Biochemist: This site mixes exposed acids and bases with hydrophobic helical surface, so a binder has to cover the greasy parts without stranding a charge. The target is an aminopeptidase N C-terminal domain-containing protein from Gammaproteobacteria, and the binder is a nanobody.

Target: YSDEELAFLIQHETNGFNQWQATQTLLERILLEDNSADTYIQAIQSTLPELVGSDPLLASRLFDVPTEGYLGSRIDQNYAPADIHVKREALLNRLAQELGSFWKDT

Starting nanobody: QVQLVESGGGLVQAGGSLRLSCAASGFIVSDRSMYWYRQAPGKEREWVAAIINFGVTIEYADSVKGRFTISRDNAKNTVYLQMNSLKPEDTAVYYCYVRIRRMYWGQGTQVTVSA

In silico complex, binder last:
Amino acid sequence: YSDEELAFLIQHETNGFNQWQATQTLLERILLEDNSADTYIQAIQSTLPELVGSDPLLASRLFDVPTEGYLGSRIDQNYAPADIHVKREALLNRLAQELGSFWKDT
Amino acid sequence: QVQLVESGGGLVQAGGSLRLSCAASGFIVSDRSMYWYRQAPGKEREWVAAIINFGVTIEYADSVKGRFTISRDNAKNTVYLQMNSLKPEDTAVYYCYVRIRRMYWGQGTQVTVSA
Repeated sequence: YSDEELAFLIQHETNGFNQWQATQTLLERILLEDNSADTYIQAIQSTLPELVGSDPLLASRLFDVPTEGYLGSRIDQNYAPADIHVKREALLNRLAQELGSFWKDT
Repeated sequence: QVQLVESGGGLVQAGGSLRLSCAASGFIVSDRSMYWYRQAPGKEREWVAAIINFGVTIEYADSVKGRFTISRDNAKNTVYLQMNSLKPEDTAVYYCYVRIRRMYWGQGTQVTVSA
């Protein structure tokens, strides 16, 4: 699936696992393939207002960022020290800025 | 093909400044997270600074915060490392790094800071 097709699944899929899986695929591409975070963030922002009311546990899982261990296992271990860690921390900081007002205690 | 060419290293006295350049070809630097690493003799290569693909996100190792500044010039497809208040412990070969499916390193530029 393209990034745009995955964003559509996040916004319109009725199965929570499929929505979550689409988020994880986009996050992996952002962190490992340097894809833009904009497509993911826009999809989350359009979905969260309704989902927080109807399924707050799923809402919180849609921005679970993959662990460094998982990300390292997805590439063949040929990466520089701190490569994944620095980028993952930067993404978490951006998510806190873009989505933090929506999730006061997240 | 992807190439990274560092320049600007040299010998400087403690307290001095140097500006390193990393000229990139085969990709657009603004599309990628770009990193500076360094390796002192007998030590492991260590991360120094990064400019992350999210545009405005810049990160530094604690040992260089407030002294080093990473930047880029997209028109020149070049990443810079401004190093101020240099210390003897900053002596190392400095490498530019990008990961595009595989690791790409420049050949490095030597920085030597004398007491």

Structural biologist: All the structures and binding effects here are computed, not measured. Numbering is sequential along each chain, not by an antibody scheme. Each step modifies the incumbent, the best design so far.

Biochemist: First come N53S in CDR2 and M103Q in CDR3. Asn53 hydrogen-bonds to the target's Asp34 backbone, and Met103 lies against its Asn78 and Tyr79. How would these change the interaction?

Structural biologist: They likely wouldn't, so the incumbent stays. Ser53 still bonds to Asp34, and Gln103 keeps both neighbours, adding a bond to the Asn78 backbone.

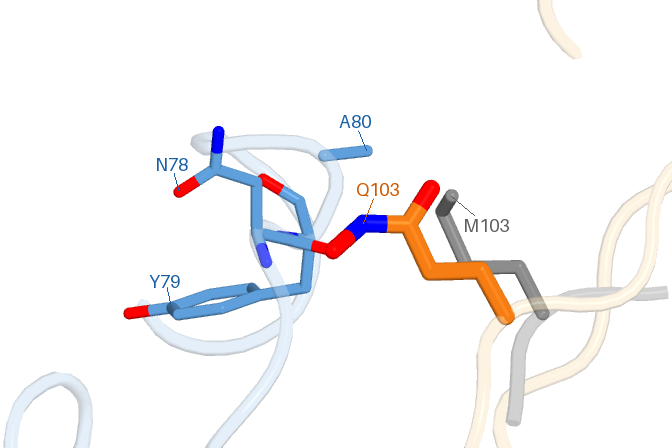
M103Q beside target Asn78, Tyr79 and Ala80, with the old side chain gray, the new one orange and the target blue. The close-ups each come from a single predicted structure, whose polar contacts are dashed; the text follows the consensus of the predictions, so the two can differ.

Biochemist: Next, F54L and Y97F. Phe54 in CDR2 covers the target's Ile30, Ala37, Lys87, Ala90 and Leu91; Tyr97 in CDR3 hydrogen-bonds to its Asp83 and Ala80 backbone. What's the expected outcome?

Structural biologist: Likely comparable, and neither is kept. Leu54 reaches only Ala90 and Leu91, and Phe97 loses both bonds, so the contacts don't explain the tolerance.

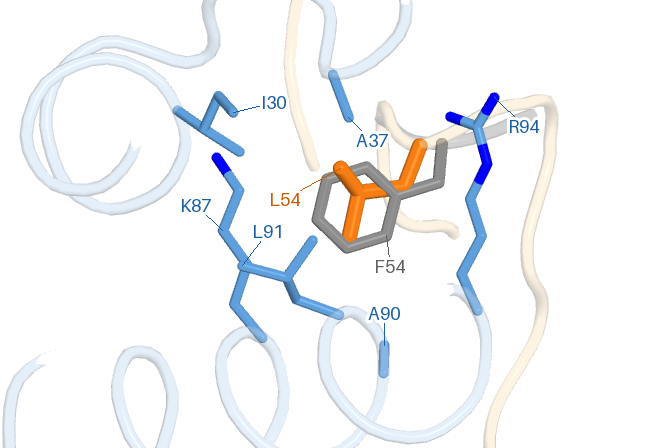
F54L near target Ile30, Ala90 and Leu91.

Biochemist: Y35E replaces a CDR1 hydrogen-bond partner of the target's Asp83, and F54W enlarges the ring over that hydrophobic patch. Gain, loss or neutral?

Structural biologist: A predicted gain, and the new incumbent. Trp54 adds the target's Leu31 and Ser36 while leaving Ala90 and Leu91. Glu35 sits awkwardly near Asp83, another acid. Neither replacement can claim the credit alone.

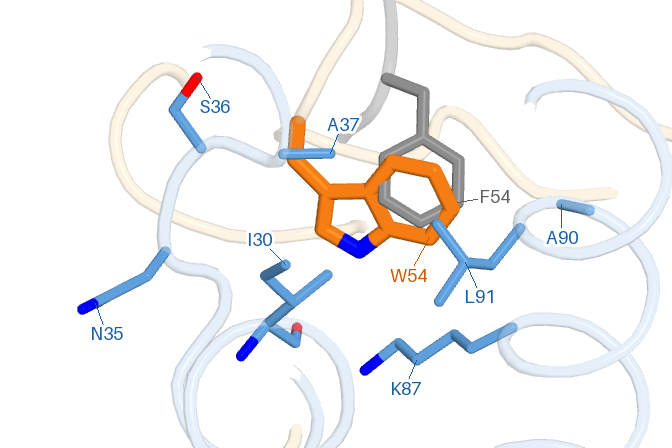
F54W among target Ile30, Ser36, Ala37 and Lys87.

Biochemist: Any penalty from S33N with R99K? Ser33 in CDR1 hydrogen-bonds to the target's Asp34. Arg99 in CDR3 forms a salt bridge with its Asp83 and bonds to the Leu31 and Leu32 backbone.

Structural biologist: Yes, a large predicted penalty, with no reliable binding pose. Lysine keeps the charge but may lack arginine's spread of hydrogen-bond donors, though Asn33 could also be responsible.

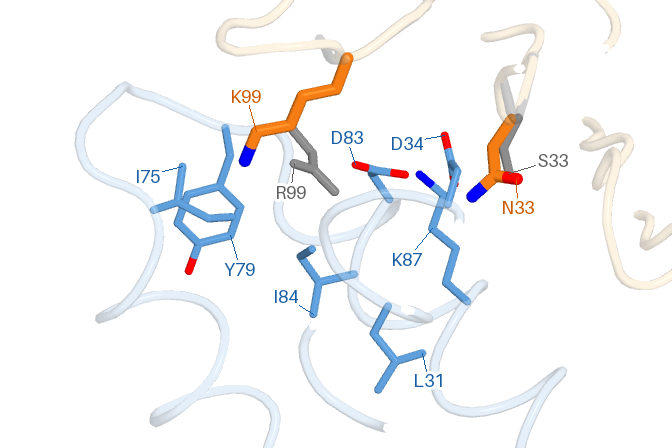
R99K and S33N overlaid on the incumbent's pose, near target Leu31, Asp34 and Asp83.

Biochemist: Does S33T alone, at that contact with the target's Asp34, enhance affinity?

Structural biologist: No, predicted affinity is comparable, and serine stays. Threonine retains the hydroxyl and both bonds to Asp34, and its extra methyl apparently fits beside the target's Lys87.

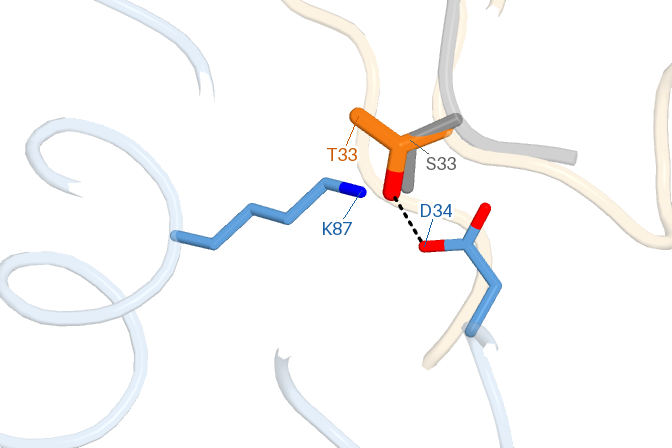
S33T with target Asp34 and Lys87.

Biochemist: Trp54 spans the target's Ile30, Leu31, Ser36, Ala37 and Lys87, and Arg102 in CDR3 rests on its Gln77. What would W54F with R102K do?

Structural biologist: Probably little, so the incumbent holds. Phe54 regains Ala90 and Leu91, while Lys102 only grazes Gln77. Either ring seems to serve, hinting that Glu35 contributed earlier.

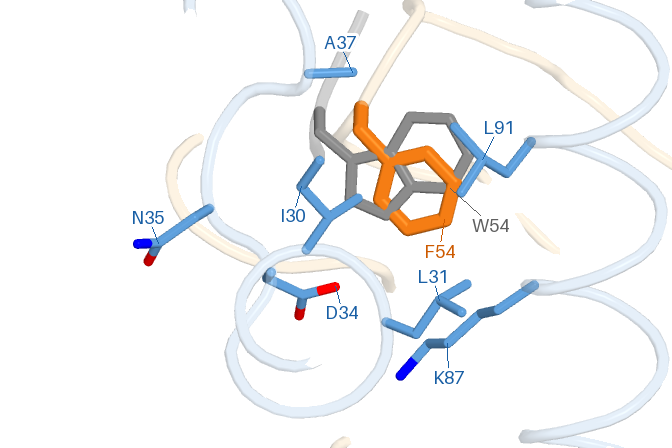
W54F among target Ile30, Leu31, Lys87 and Leu91.

Biochemist: What's expected from S33A with R102G, trimming the side chains that meet the target's Asp34 and Gln77?

Structural biologist: Likely comparable binding, with no change of incumbent. Ala33 and Gly102 each bond to those partners through their own backbone, so neither original side chain looks essential.

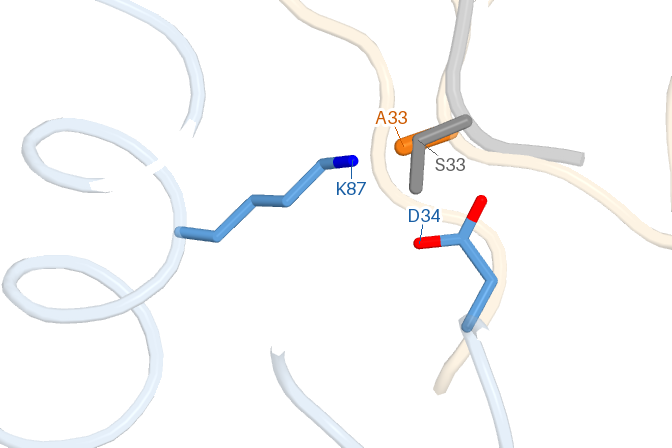
S33A with target Asp34 and Lys87.

Biochemist: Met103 lies along the target's Asn78, Tyr79 and Ala80. How would you label M103N?

Structural biologist: A predicted loss. Asn103 bonds to the Asn78 backbone but packs only against Tyr79. Since glutamine was tolerated in an earlier pair, reach probably matters more than polarity.

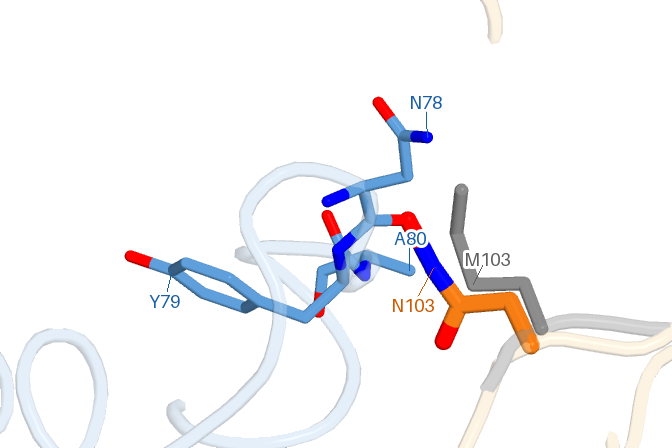
M103N beside target Asn78, Tyr79 and Ala80.

Biochemist: Now S33T with R99K, changing the partners of the target's Asp34 and of its Leu31, Leu32 and Asp83. Is there a cost?

Structural biologist: A heavy one is predicted, and no dependable pose emerges. S33T alone was neutral, which points to Lys99. Positive charge by itself apparently can't replace arginine's guanidinium.

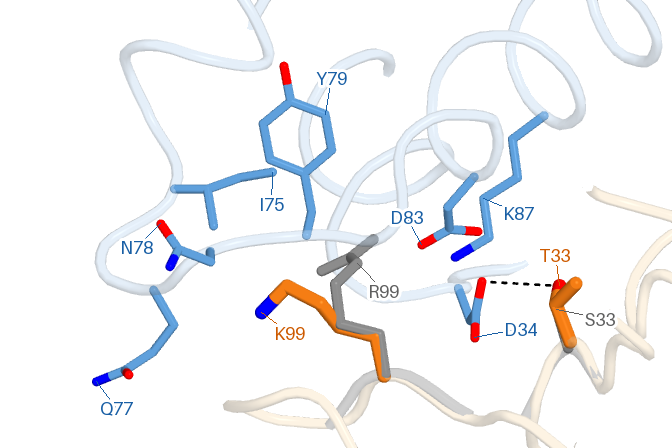
R99K and S33T near target Asp34, Tyr79 and Asp83.

Biochemist: Arg32 in CDR1 only brushes the target's Glu33 and Asp34. Does R32F bind better?

Structural biologist: No, predicted binding is greatly diminished. Phe32 skims Asp34, and the binder's Trp54 and Met103 each lose a neighbour. Such light contacts hardly explain the drop, but arginine's charge may complement this acidic stretch.

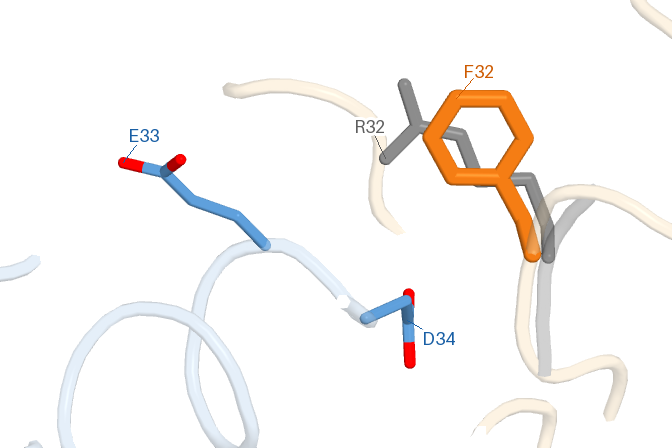
R32F beside target Glu33 and Asp34.

Biochemist: Ser33 bonds to the target's Asp34, and Glu35 lies against its Asp83. How would S33K with E35N affect things?

Structural biologist: They are predicted to weaken binding sharply, leaving no trustworthy pose. Removing an acid near Asp83 sounds helpful, but Lys33 may crowd or repel the target's Lys87. The two effects can't be separated.

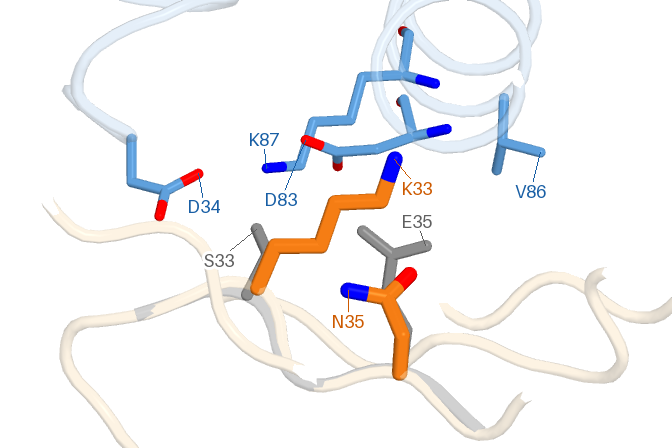
S33K and E35N overlaid on the incumbent's pose, near target Asp34, Asp83 and Lys87.

Biochemist: Gly55 in CDR2 makes glancing contact with the target's Arg94. What's the forecast for G55A?

Structural biologist: Likely improved, and it becomes the incumbent. Ala55 only lightly meets Ala90 and Arg94, but the binder's Trp54 gains hydrogen bonds to the target's Asp34 and Arg94. Alanine may steady the loop in a useful shape.

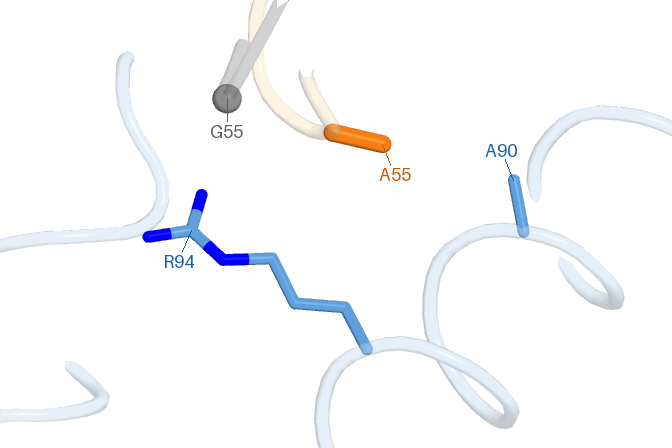
G55A beside target Ala90 and Arg94.

Biochemist: Asp31 in CDR1 grazes the target's Asp34, while Tyr97 packs against its Ala80 and Asp83 and bonds to the latter. Where do D31S and Y97V fall?

Structural biologist: A large predicted loss. Neither new residue keeps a steady contact. Valine is probably too short to stand in for the ring, although Ser31 may contribute.

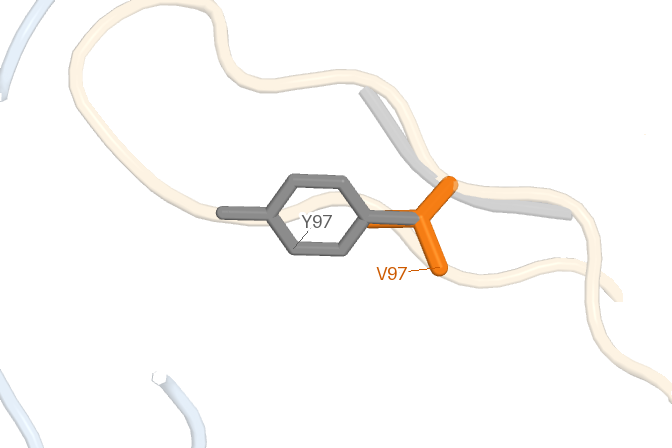
Y97V, with the earlier binder overlaid on the new pose.

Biochemist: Y97F removes the hydroxyl bonded to the target's Asp83, and R102S shortens a residue just reaching its Gln77. Any penalty?

Structural biologist: Yes, a predicted penalty. Phe97 still packs but loses the bond, and Ser102 loses contact. The hydroxyl may matter here, though an earlier pair tolerated Phe97.

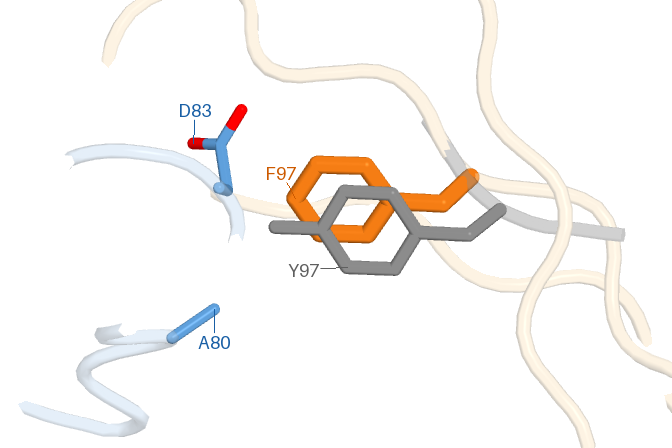
Y97F with target Ala80 and Asp83.

Biochemist: Trp54 now covers the hydrophobic patch and bonds to the target's Ile30, Asp34 and Arg94; Val56 in CDR2 has no steady partner. Do W54F and V56L enhance affinity?

Structural biologist: Yes, the prediction is enhanced, and both carry forward. Phe54 keeps much of the patch and the backbone bond to Arg94. Leu56 reaches Arg94, and the binder's Ala55 settles on the target's Ala90. That added packing plausibly helps, though neither replacement is isolated.

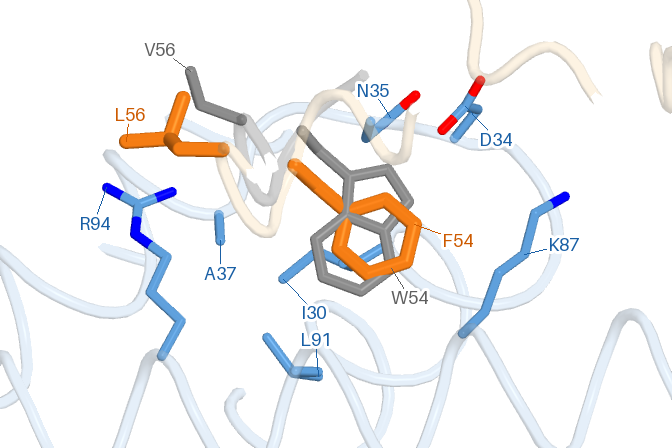
W54F and V56L near target Ile30, Leu91 and Arg94.

Biochemist: F54L and Y97R replace the rings on the target's Ile30, Leu31 and Leu91 patch and on its Ala80 and Asp83. What would that do?

Structural biologist: It should weaken binding greatly; the model finds no convincing pose. Leu54 was tolerated in an earlier pair, so suspicion falls on Arg97, which may fit poorly despite the nearby acid.

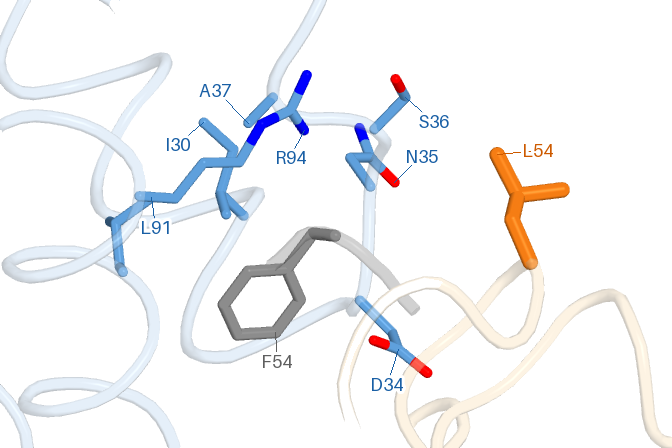
F54L overlaid on the incumbent's pose, near target Ile30, Leu91 and Arg94.

Biochemist: Ser33 still bonds to the target's Asp34, and Ile58 in CDR2 has no lasting contact. What do you expect of S33T with I58A?

Structural biologist: Likely comparable, so neither is adopted. Thr33 preserves the bonds and touches the target's Lys87, while Ala58 stays clear of the interface.

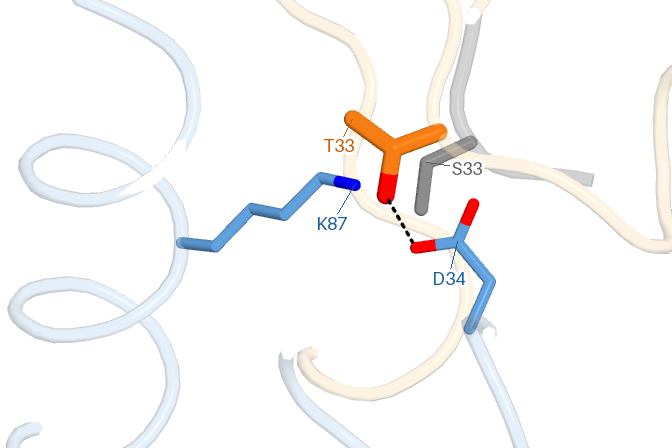
S33T between target Asp34 and Lys87.

Biochemist: S33H alters that same partner of the target's Asp34, and A55D the residue on its Ala90. Gain, loss or neutral?

Structural biologist: A large predicted loss. His33 loses the side-chain bond to Asp34 and presses on the target's Val86 and Lys87, while Asp55 trades Ala90 for Arg94. Bulk at 33 or charge at 55 could be responsible.

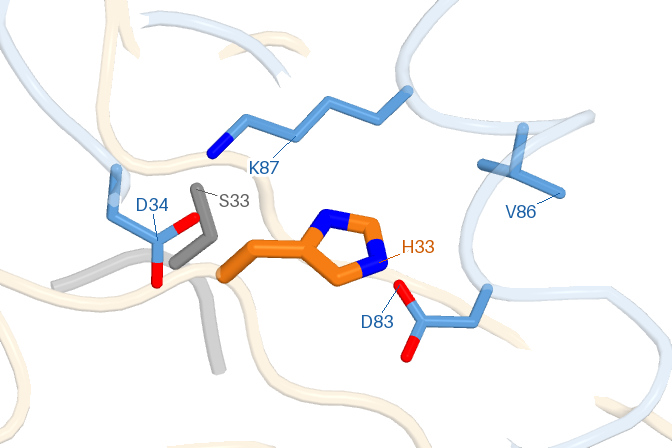
S33H among target Asp34, Val86 and Lys87.

Biochemist: Phe54 sits on the hydrophobic patch, and Arg99 now bonds to the target's Leu32 backbone and lies against its Ile75. Do F54Y and R99Y carry a penalty?

Structural biologist: Yes, the model predicts one. Tyr54 keeps most contacts, but Tyr99 loses that bond and moves to the target's Glu33 and Tyr79. Losing arginine seems the likelier cause.

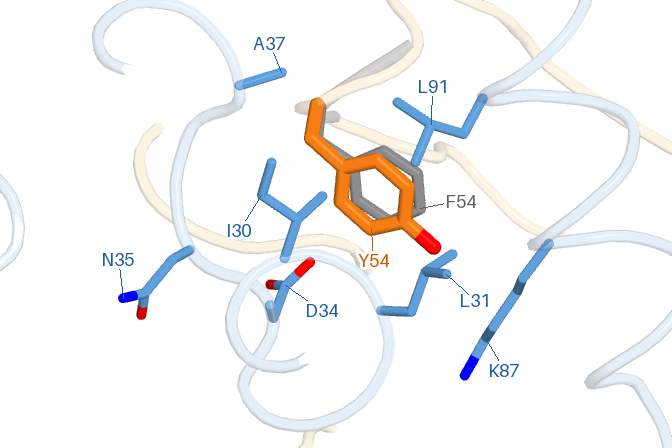
F54Y among target Ile30, Leu31 and Leu91.

Biochemist: Which design comes out best?

Structural biologist: The one with Y35E, G55A and V56L, and phenylalanine restored at 54. It is predicted to bind far better than the start, with a confidently modelled interface in which its Glu35 forms a salt bridge with the target's Lys87.

Final nanobody: QVQLVESGGGLVQAGGSLRLSCAASGFIVSDRSMEWYRQAPGKEREWVAAIINFALTIEYADSVKGRFTISRDNAKNTVYLQMNSLKPEDTAVYYCYVRIRRMYWGQGTQVTVSA

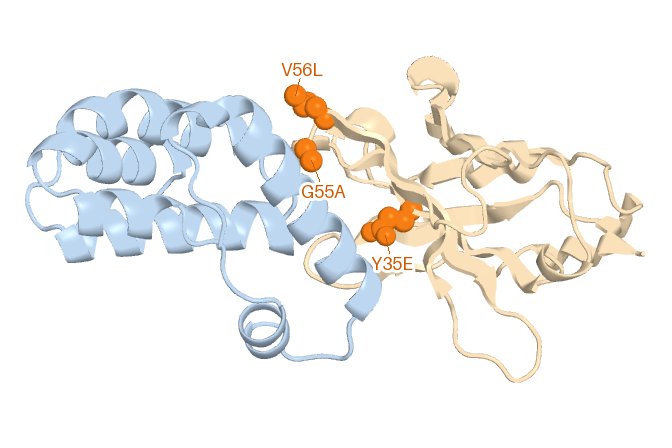
The final complex, with the target pale blue, the binder pale orange and side chains that differ from the start as orange spheres.

Biochemist: So what does this target want?

Structural biologist: The predictions favor an aromatic residue at binder position 54 over the target's Ile30, Leu31 and Leu91, with Ala55 on its Ala90 and Leu56 against its Arg94. They favor Tyr97 at the target's Asp83, Arg99 at its Leu32 backbone, and a long side chain at 103 along its Asn78 to Ala80. Facing the acidic stretch, the binder does best with Arg32 and a small residue at 33. Its Glu35 pairs with the target's Lys87, while framework Tyr37 and Trp47 cover the target's Ala80, Ala82 and Val86.

They disfavor Phe32, Lys99 and Asn103 in the binder. Larger residues at 33, aspartate at 55 and nonaromatic residues at 97 also look risky, though those appear only in pairs.